# Fitting a minibinder to a TIGR00725 family protein

The starting design was an 84-residue helical minibinder that had no well-defined position on its target, a bacterial TIGR00725 family protein. All structures and binding effects described here were computed, and none was tested by experiment.

Target sequence: MMIGVIGGETCSPAEGESAFAVGRELAARGHTLVCGGRGGVMREACRGARSEDGVTVGILPGDDRADMNEFVTIPIVTGIGFARNTMIPRTADALVAVGGRYGTLSEIAFALIAGKPVVTMGSWDLTLPDGATAPLVSCDDAGAAIDACERLAAGAS

Starting binder sequence: SLAWLNNPELAQKVLRAIEIIEAILEAMQKEEAAGLDPEEEDEDDDEIDELIARMLKAPPEEQERLYPRLLALFRRRFERRAAQ

The predicted pose of the binder on its target:
Amino acid sequence: MMIGVIGGETCSPAEGESAFAVGRELAARGHTLVCGGRGGVMREACRGARSEDGVTVGILPGDDRADMNEFVTIPIVTGIGFARNTMIPRTADALVAVGGRYGTLSEIAFALIAGKPVVTMGSWDLTLPDGATAPLVSCDDAGAAIDACERLAAGAS
Amino acid sequence: SLAWLNNPELAQKVLRAIEIIEAILEAMQKEEAAGLDPEEEDEDDDEIDELIARMLKAPPEEQERLYPRLLALFRRRFERRAAQ
Repeated sequence: MMIGVIGGETCSPAEGESAFAVGRELAARGHTLVCGGRGGVMREACRGARSEDGVTVGILPGDDRADMNEFVTIPIVTGIGFARNTMIPRTADALVAVGGRYGTLSEIAFALIAGKPVVTMGSWDLTLPDGATAPLVSCDDAGAAIDACERLAAGAS
Repeated sequence: SLAWLNNPELAQKVLRAIEIIEAILEAMQKEEAAGLDPEEEDEDDDEIDELIARMLKAPPEEQERLYPRLLALFRRRFERRAAQ
């Protein structure tokens, strides 16, 4: 499946370790990583996926590949700026949000609007309307995060 | 589903979260329209994150009191970056 990884363009060491482990785990399971292709969480997730020879898709906002991290294998140069952040949740089957700031909060919102499940690791905790399975699940480790992605994506079809 | 529309308390929580998200998107769009990269970090980002986290947990009257501060922080971020 395609798993989106979203998070800050810079990250703490702990966030970087989580992102790397998520990328490694999803690639080891034969999934494809999709992200914004830039630094921080995105770079560390791509690095993790590459450690397992995984495919990494980077959806870049600018007019060229200049800000692409070195672990992206398939760059997509969009030229649409921040609106490219809507493409990641539309493309992914499920998303993992690792830490991040208010820009990451907006990407989580786009994923929820698109009806895509989001797994959080030390990220935003949103209270959603009662009465249904929450599309936002908190996890503490990469194995559990990818397990949740697989389970929730299967239930969303 | 639309079941949450028939629950006034849930509907208010959703509307307030939407207002915060719209403020974020408007700020990002404004920076992009000015030729800035909204994904670049700024010295006010920690304060913005903390304020949003507080607003998401706050009762409605506190959210309304804090909302102008959120807009002011985004304006300050924009003005600092546009002056560079």

Each variant was made by mutating the running best, initially the starting design, and was compared with it.

## 1. E39D

The predicted effect of E39D was weaker binding. The mutation shortened an acidic side chain in a binder loop while keeping its charge. Neither design could be placed reliably on the target, so no contact explained the decline.

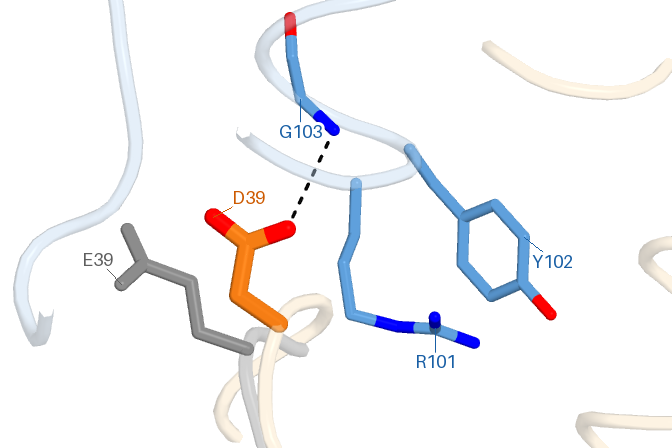
E39D with the old binder overlaid on the new pose, showing the old side chain in gray, the new in orange, and target R101, Y102 and G103 in blue. Throughout, dashed lines are the polar contacts of just the one model drawn; the text follows the consensus of the predictions, so the two can differ.

## 2. I52W

For this binder, I52W was predicted to hinder binding. A bulky indole replaced a branched aliphatic side chain in helix 2, and the binder's placement remained too uncertain to suggest a cause.

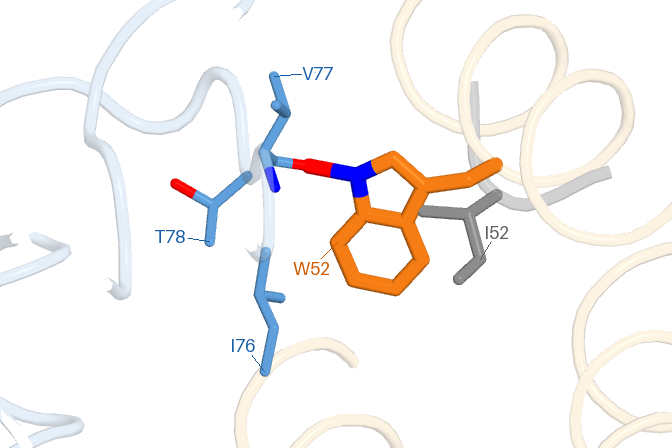
I52W near target I76, V77 and T78, with the old binder overlaid on the new pose.

## 3. I24Y

The computed result of I24Y was poorer binding. This put an aromatic ring and a hydroxyl on helix 1, again without yielding a dependable interface to interpret.

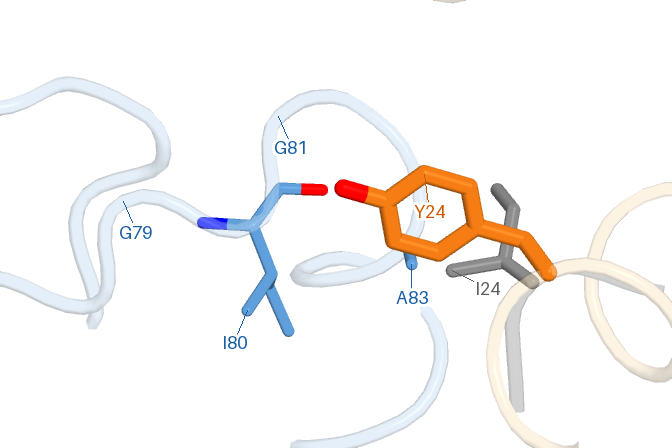
I24Y near target G79, I80, G81 and A83, with the old binder overlaid on the new pose.

## 4. E41F

With E41F, binding was expected to be neither stronger nor weaker. Trading a loop carboxylate for a hydrophobic ring left the binder's position unresolved, and the mutation was not kept.

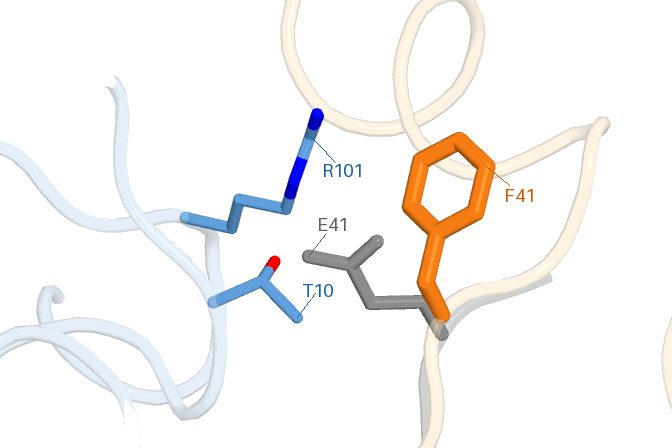
E41F near target T10 and R101.

## 5. K13Y

K13Y hindered binding in the model. Tyrosine replaced a flexible, positively charged side chain on helix 1, but there were no trustworthy contacts to compare. The starting design remained the running best.

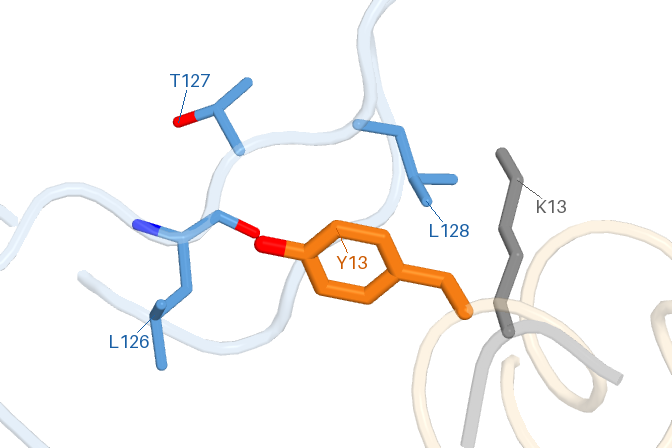
K13Y near target L126, T127 and L128, with the old binder overlaid on the new pose.

## 6. L10A

The prediction for L10A was improved binding. The binder now took up a defined position, with A10 on helix 1 resting against P129 in a target loop. Alanine favors helices and takes up little room, so it may have let the helix approach the loop more closely than leucine allowed. This variant became the running best.

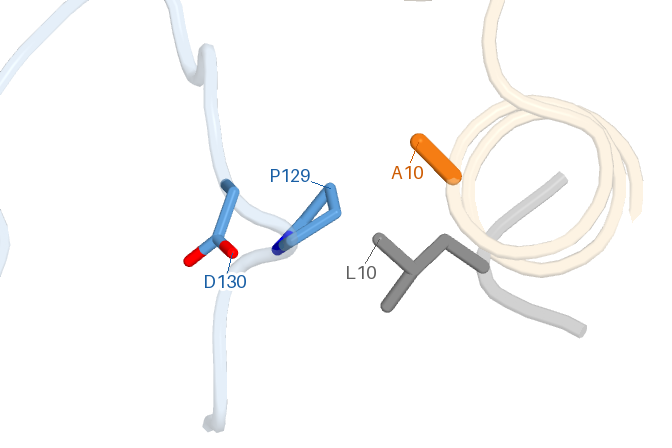
L10A near target P129 and D130.

## 7. K13W + E39D

K13W + E39D left predicted binding about the same. Binder K13 had donated a hydrogen bond to the backbone of target T127, whereas W13 lay against target L126 and L128. Binder E39 had formed salt bridges with target R38 and R84. The shorter D39 kept only the bridge to R38 and stayed near the like charge of target E9.

Elsewhere, binder W4 gained contact with target L128, T133 and A134, while binder A10, Q29 and E41 parted from target P129, F82 and R101, respectively. Gains and losses may have canceled, and the pair was not carried forward.

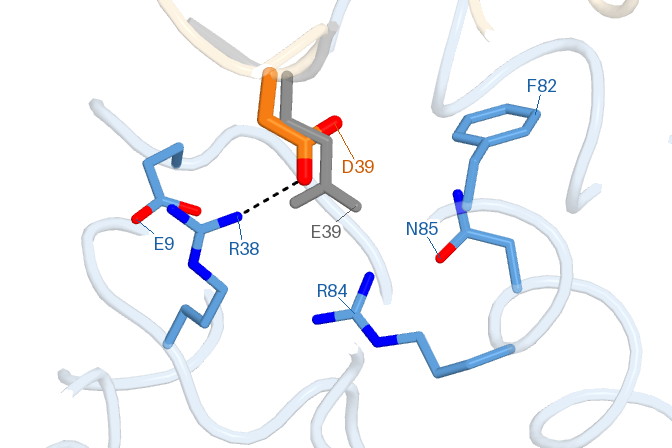
E39D near target E9, R38, F82, R84 and N85.

## 8. M28R

For this binder, M28R was predicted to hinder binding severely. M28 on helix 1 had rested against target F82, and with arginine the binder lost its defined position. Methionine adapts well to an aromatic surface, whereas a charged group was probably costly to bury there.

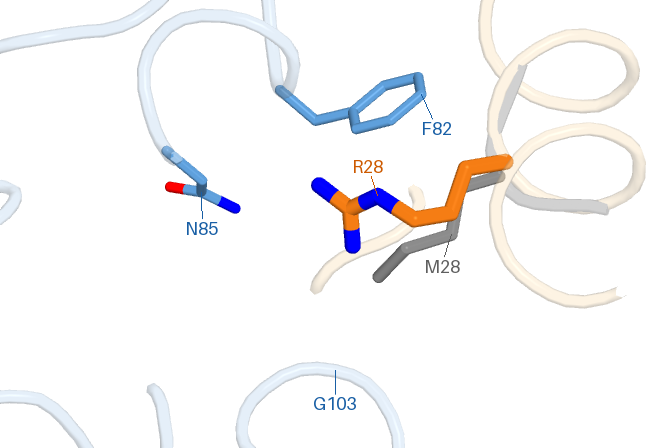
M28R near target F82, N85 and G103, with the variant overlaid on the earlier pose.

## 9. I52V + R77D

The computed result of I52V + R77D was much poorer binding. Binder I52 had contacted target Y102 and W124, and R77 on binder helix 3 had hydrogen-bonded to the same tyrosine. The variant could not be placed reliably. Both mutations shortened side chains around Y102, and one also reversed a charge, so either or both could have been responsible.

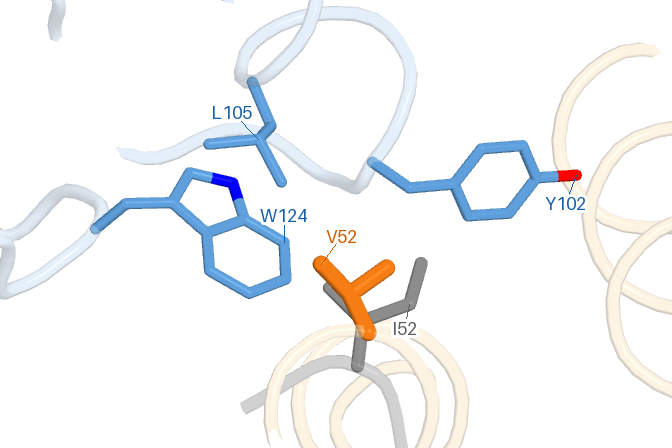
I52V near target Y102, L105 and W124, with the variant overlaid on the earlier pose.

## 10. F74L

The expected effect of F74L was far weaker binding. F74 on helix 3 had leaned against target Y102, and the variant had no settled position. Leucine is also hydrophobic, which suggested that the ring's reach or flat shape mattered.

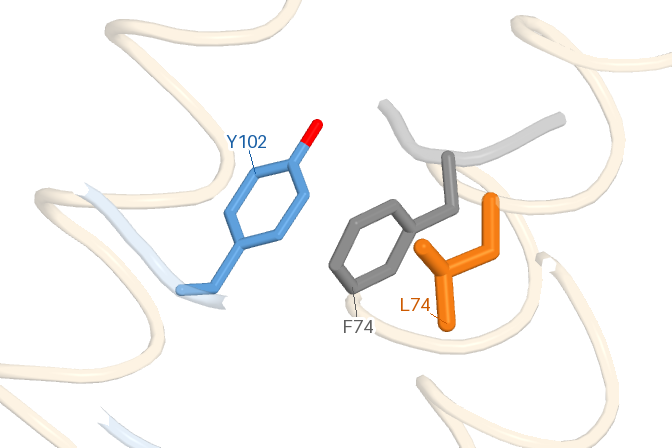
F74L near target Y102.

## 11. N7L

N7L hindered binding in the model. N7, in the binder's N-terminal loop, had only grazed target D130, and leucine found no lasting partner. Binder A10 also lost target P129, and binder K13 lost its hydrogen bond to target T127. Asparagine may have helped hold this end of the binder in shape. The running best still carried only L10A.

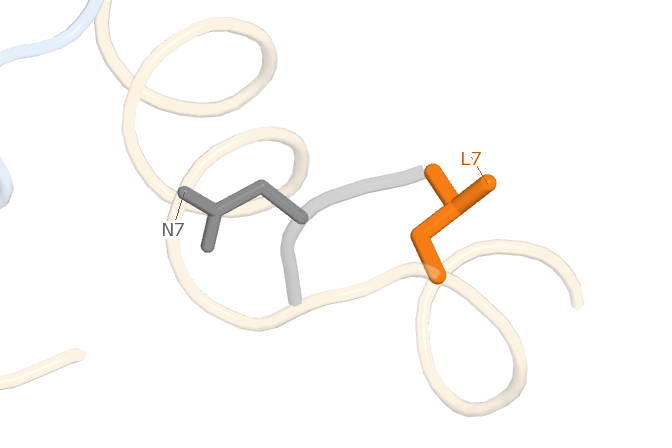
N7L with the old binder overlaid on the new pose and no target residue near enough to draw.

## 12. K13W + V14M

The prediction for K13W + V14M was improved binding. On helix 1, W13 again exchanged the hydrogen bond to target T127 for contact with L126 and L128. V14 had lacked a consistent partner, but the longer M14 reached target L112. Binder S1 gained a backbone hydrogen bond with target G115, and binder L2 and W4 met target I113 and A134, respectively, although A10 lost target P129.

Broader coverage of nonpolar surface plausibly explained the gain. Neither mutation was tried alone, so the credit could not be divided. Both joined L10A in the running best.

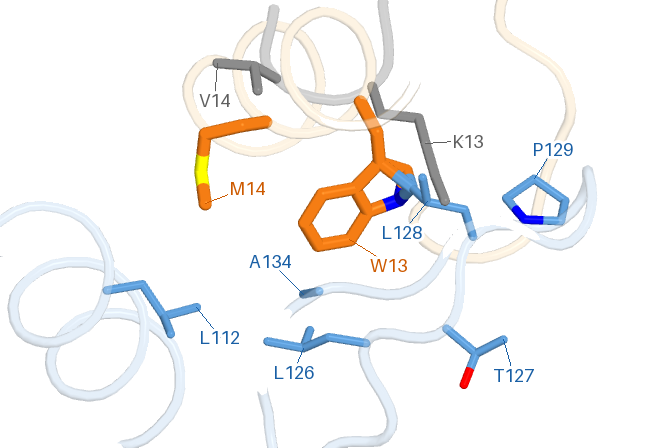
K13W + V14M near target L112, L126, T127, L128, P129 and A134.

## 13. M28R

On the new running best, M28R was predicted to make binding far weaker. Binder M28 had touched both target F82 and Y102, and arginine again left the complex ill-defined. The added contacts near the binder's N-terminus apparently could not offset a charge between these rings.

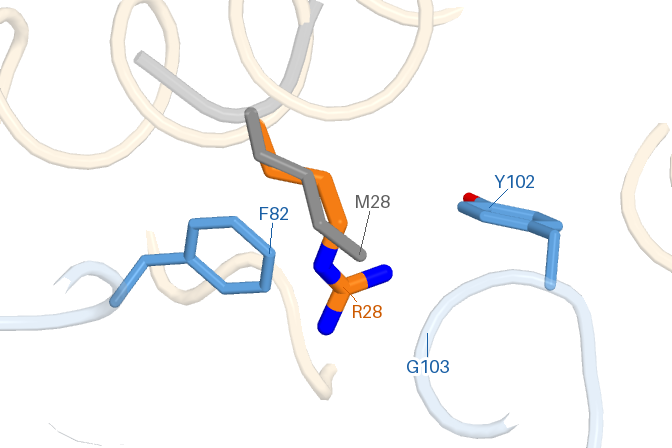
M28R near target F82, Y102 and G103, with the variant overlaid on the earlier pose.

## 14. I52Y

For this binder, I52Y was expected to hinder binding greatly. Isoleucine had fitted against target Y102 and W124, while tyrosine gave no reliable placement. Together with the earlier tryptophan and the less conclusive valine, this suggested that the position suited isoleucine's particular size and shape.

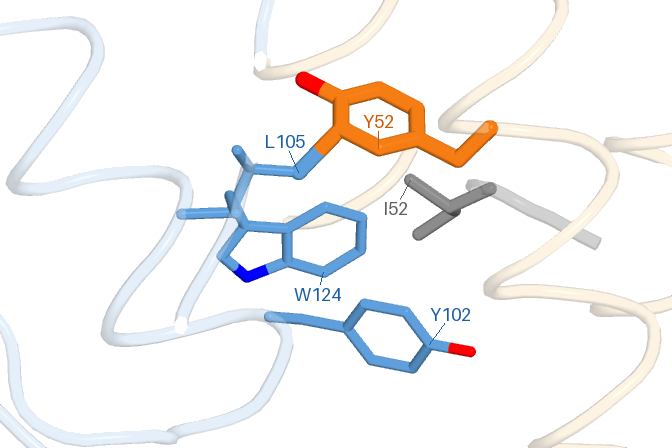
I52Y near target Y102, L105 and W124.

## 15. A17L

The computed result of A17L was greatly improved binding. A17 on helix 1 had made no sustained contact, whereas leucine reached L105 and A109 on a target helix, probably filling a nonpolar gap. Binder W4 also gained target L112 and T133, and binder N7 gained target A132, while binder L2 left target I113. A17L was carried forward.

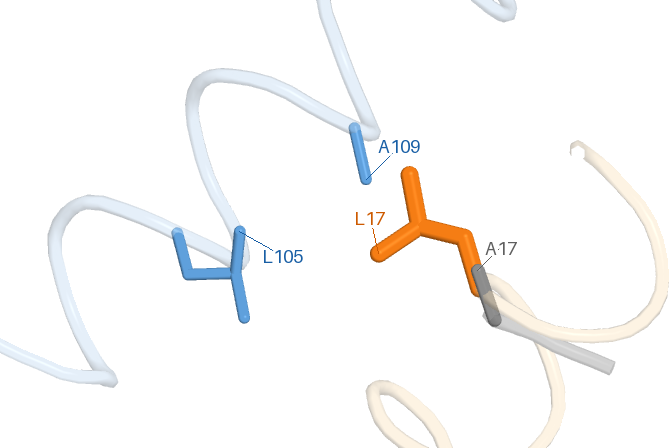
A17L near target L105 and A109.

## 16. N7Y

The predicted effect of N7Y was weaker binding. Binder N7 had touched target A132 and hydrogen-bonded to the backbone of G131. Tyrosine touched both but lacked that bond. Farther away, binder E41 lost its salt bridge to target R101, while binder L56 gained target L105. As with N7L, a small polar amide seemed to suit this loop better than a bulkier group.

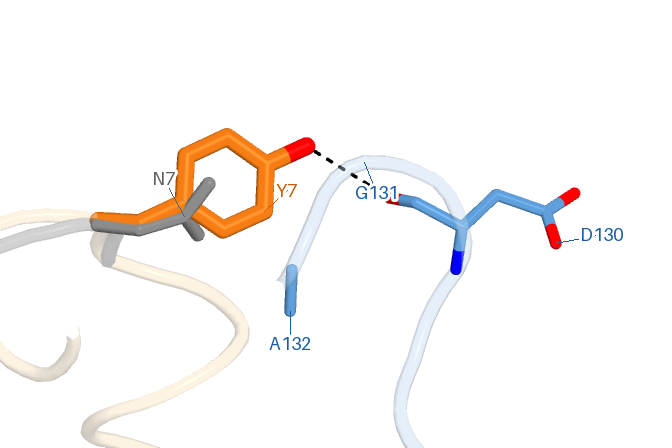
N7Y near target D130, G131 and A132.

## 17. F74N

F74N strongly hindered binding in the model. The small, polar asparagine did not maintain the contact with target Y102. Binder D45 gained a salt bridge to target R101, and binder D49 a hydrogen bond to Y102, but binder E9, L17 and E32 lost their packing against target P129, L105 and G81, respectively. The new polar contacts apparently could not replace the aromatic ring, consistent with F74L.

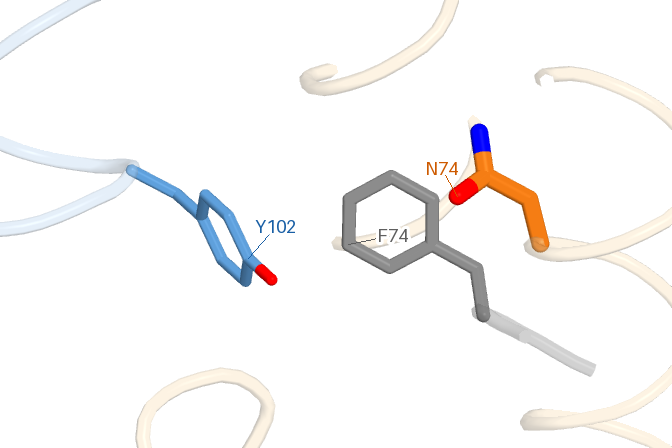
F74N near target Y102.

## What the target wants from a binder

The best design overall was L10A + K13W + V14M + A17L. It was predicted to bind far better than the starting design, with a confidently modeled interface.

Final binder sequence: SLAWLNNPEAAQWMLRLIEIIEAILEAMQKEEAAGLDPEEEDEDDDEIDELIARMLKAPPEEQERLYPRLLALFRRRFERRAAQ

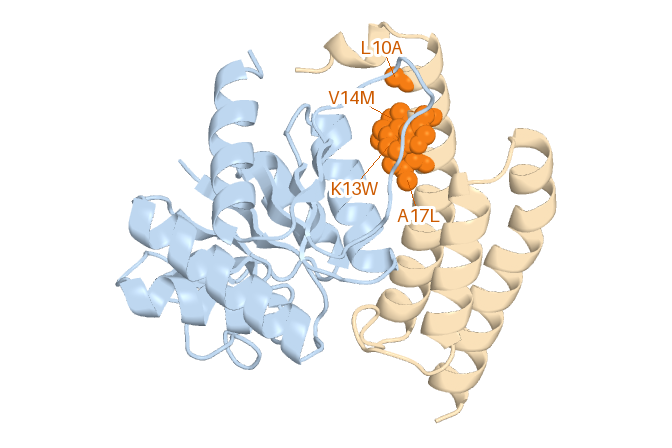
The final complex, with the target in pale blue, the binder in pale orange and the mutated side chains as orange spheres.

The predictions favored a long hydrophobic face on binder helix 1. W13 covered target L112, L126, L128 and P129, while binder M14, L17, I18 and I21 followed the target helix from L105 to I113. Binder L25 and M28 met target F82. Size preferences were local, with a small residue favored at binder position 10, leucine at 17, and large nonpolar residues at 13 and 14 as a pair.

Around target Y102, the models favored isoleucine at binder position 52 and phenylalanine at 74, accompanied by hydrogen bonds from binder D45 and R77. Acidic binder residues matched the target's arginines: D37 and E39 paired with R38, E39 also with R84, and E41, D46 and D49 with R101. Near the binder's N-terminus, W4 added nonpolar contact and N7 hydrogen-bonded to the target backbone.

The predictions argued against arginine at binder position 28, large aromatics at 52, loss of the ring at 74 and bulky hydrophobic groups at 7. Added bulk was favored chiefly where a short side chain had left nearby nonpolar target surface out of reach.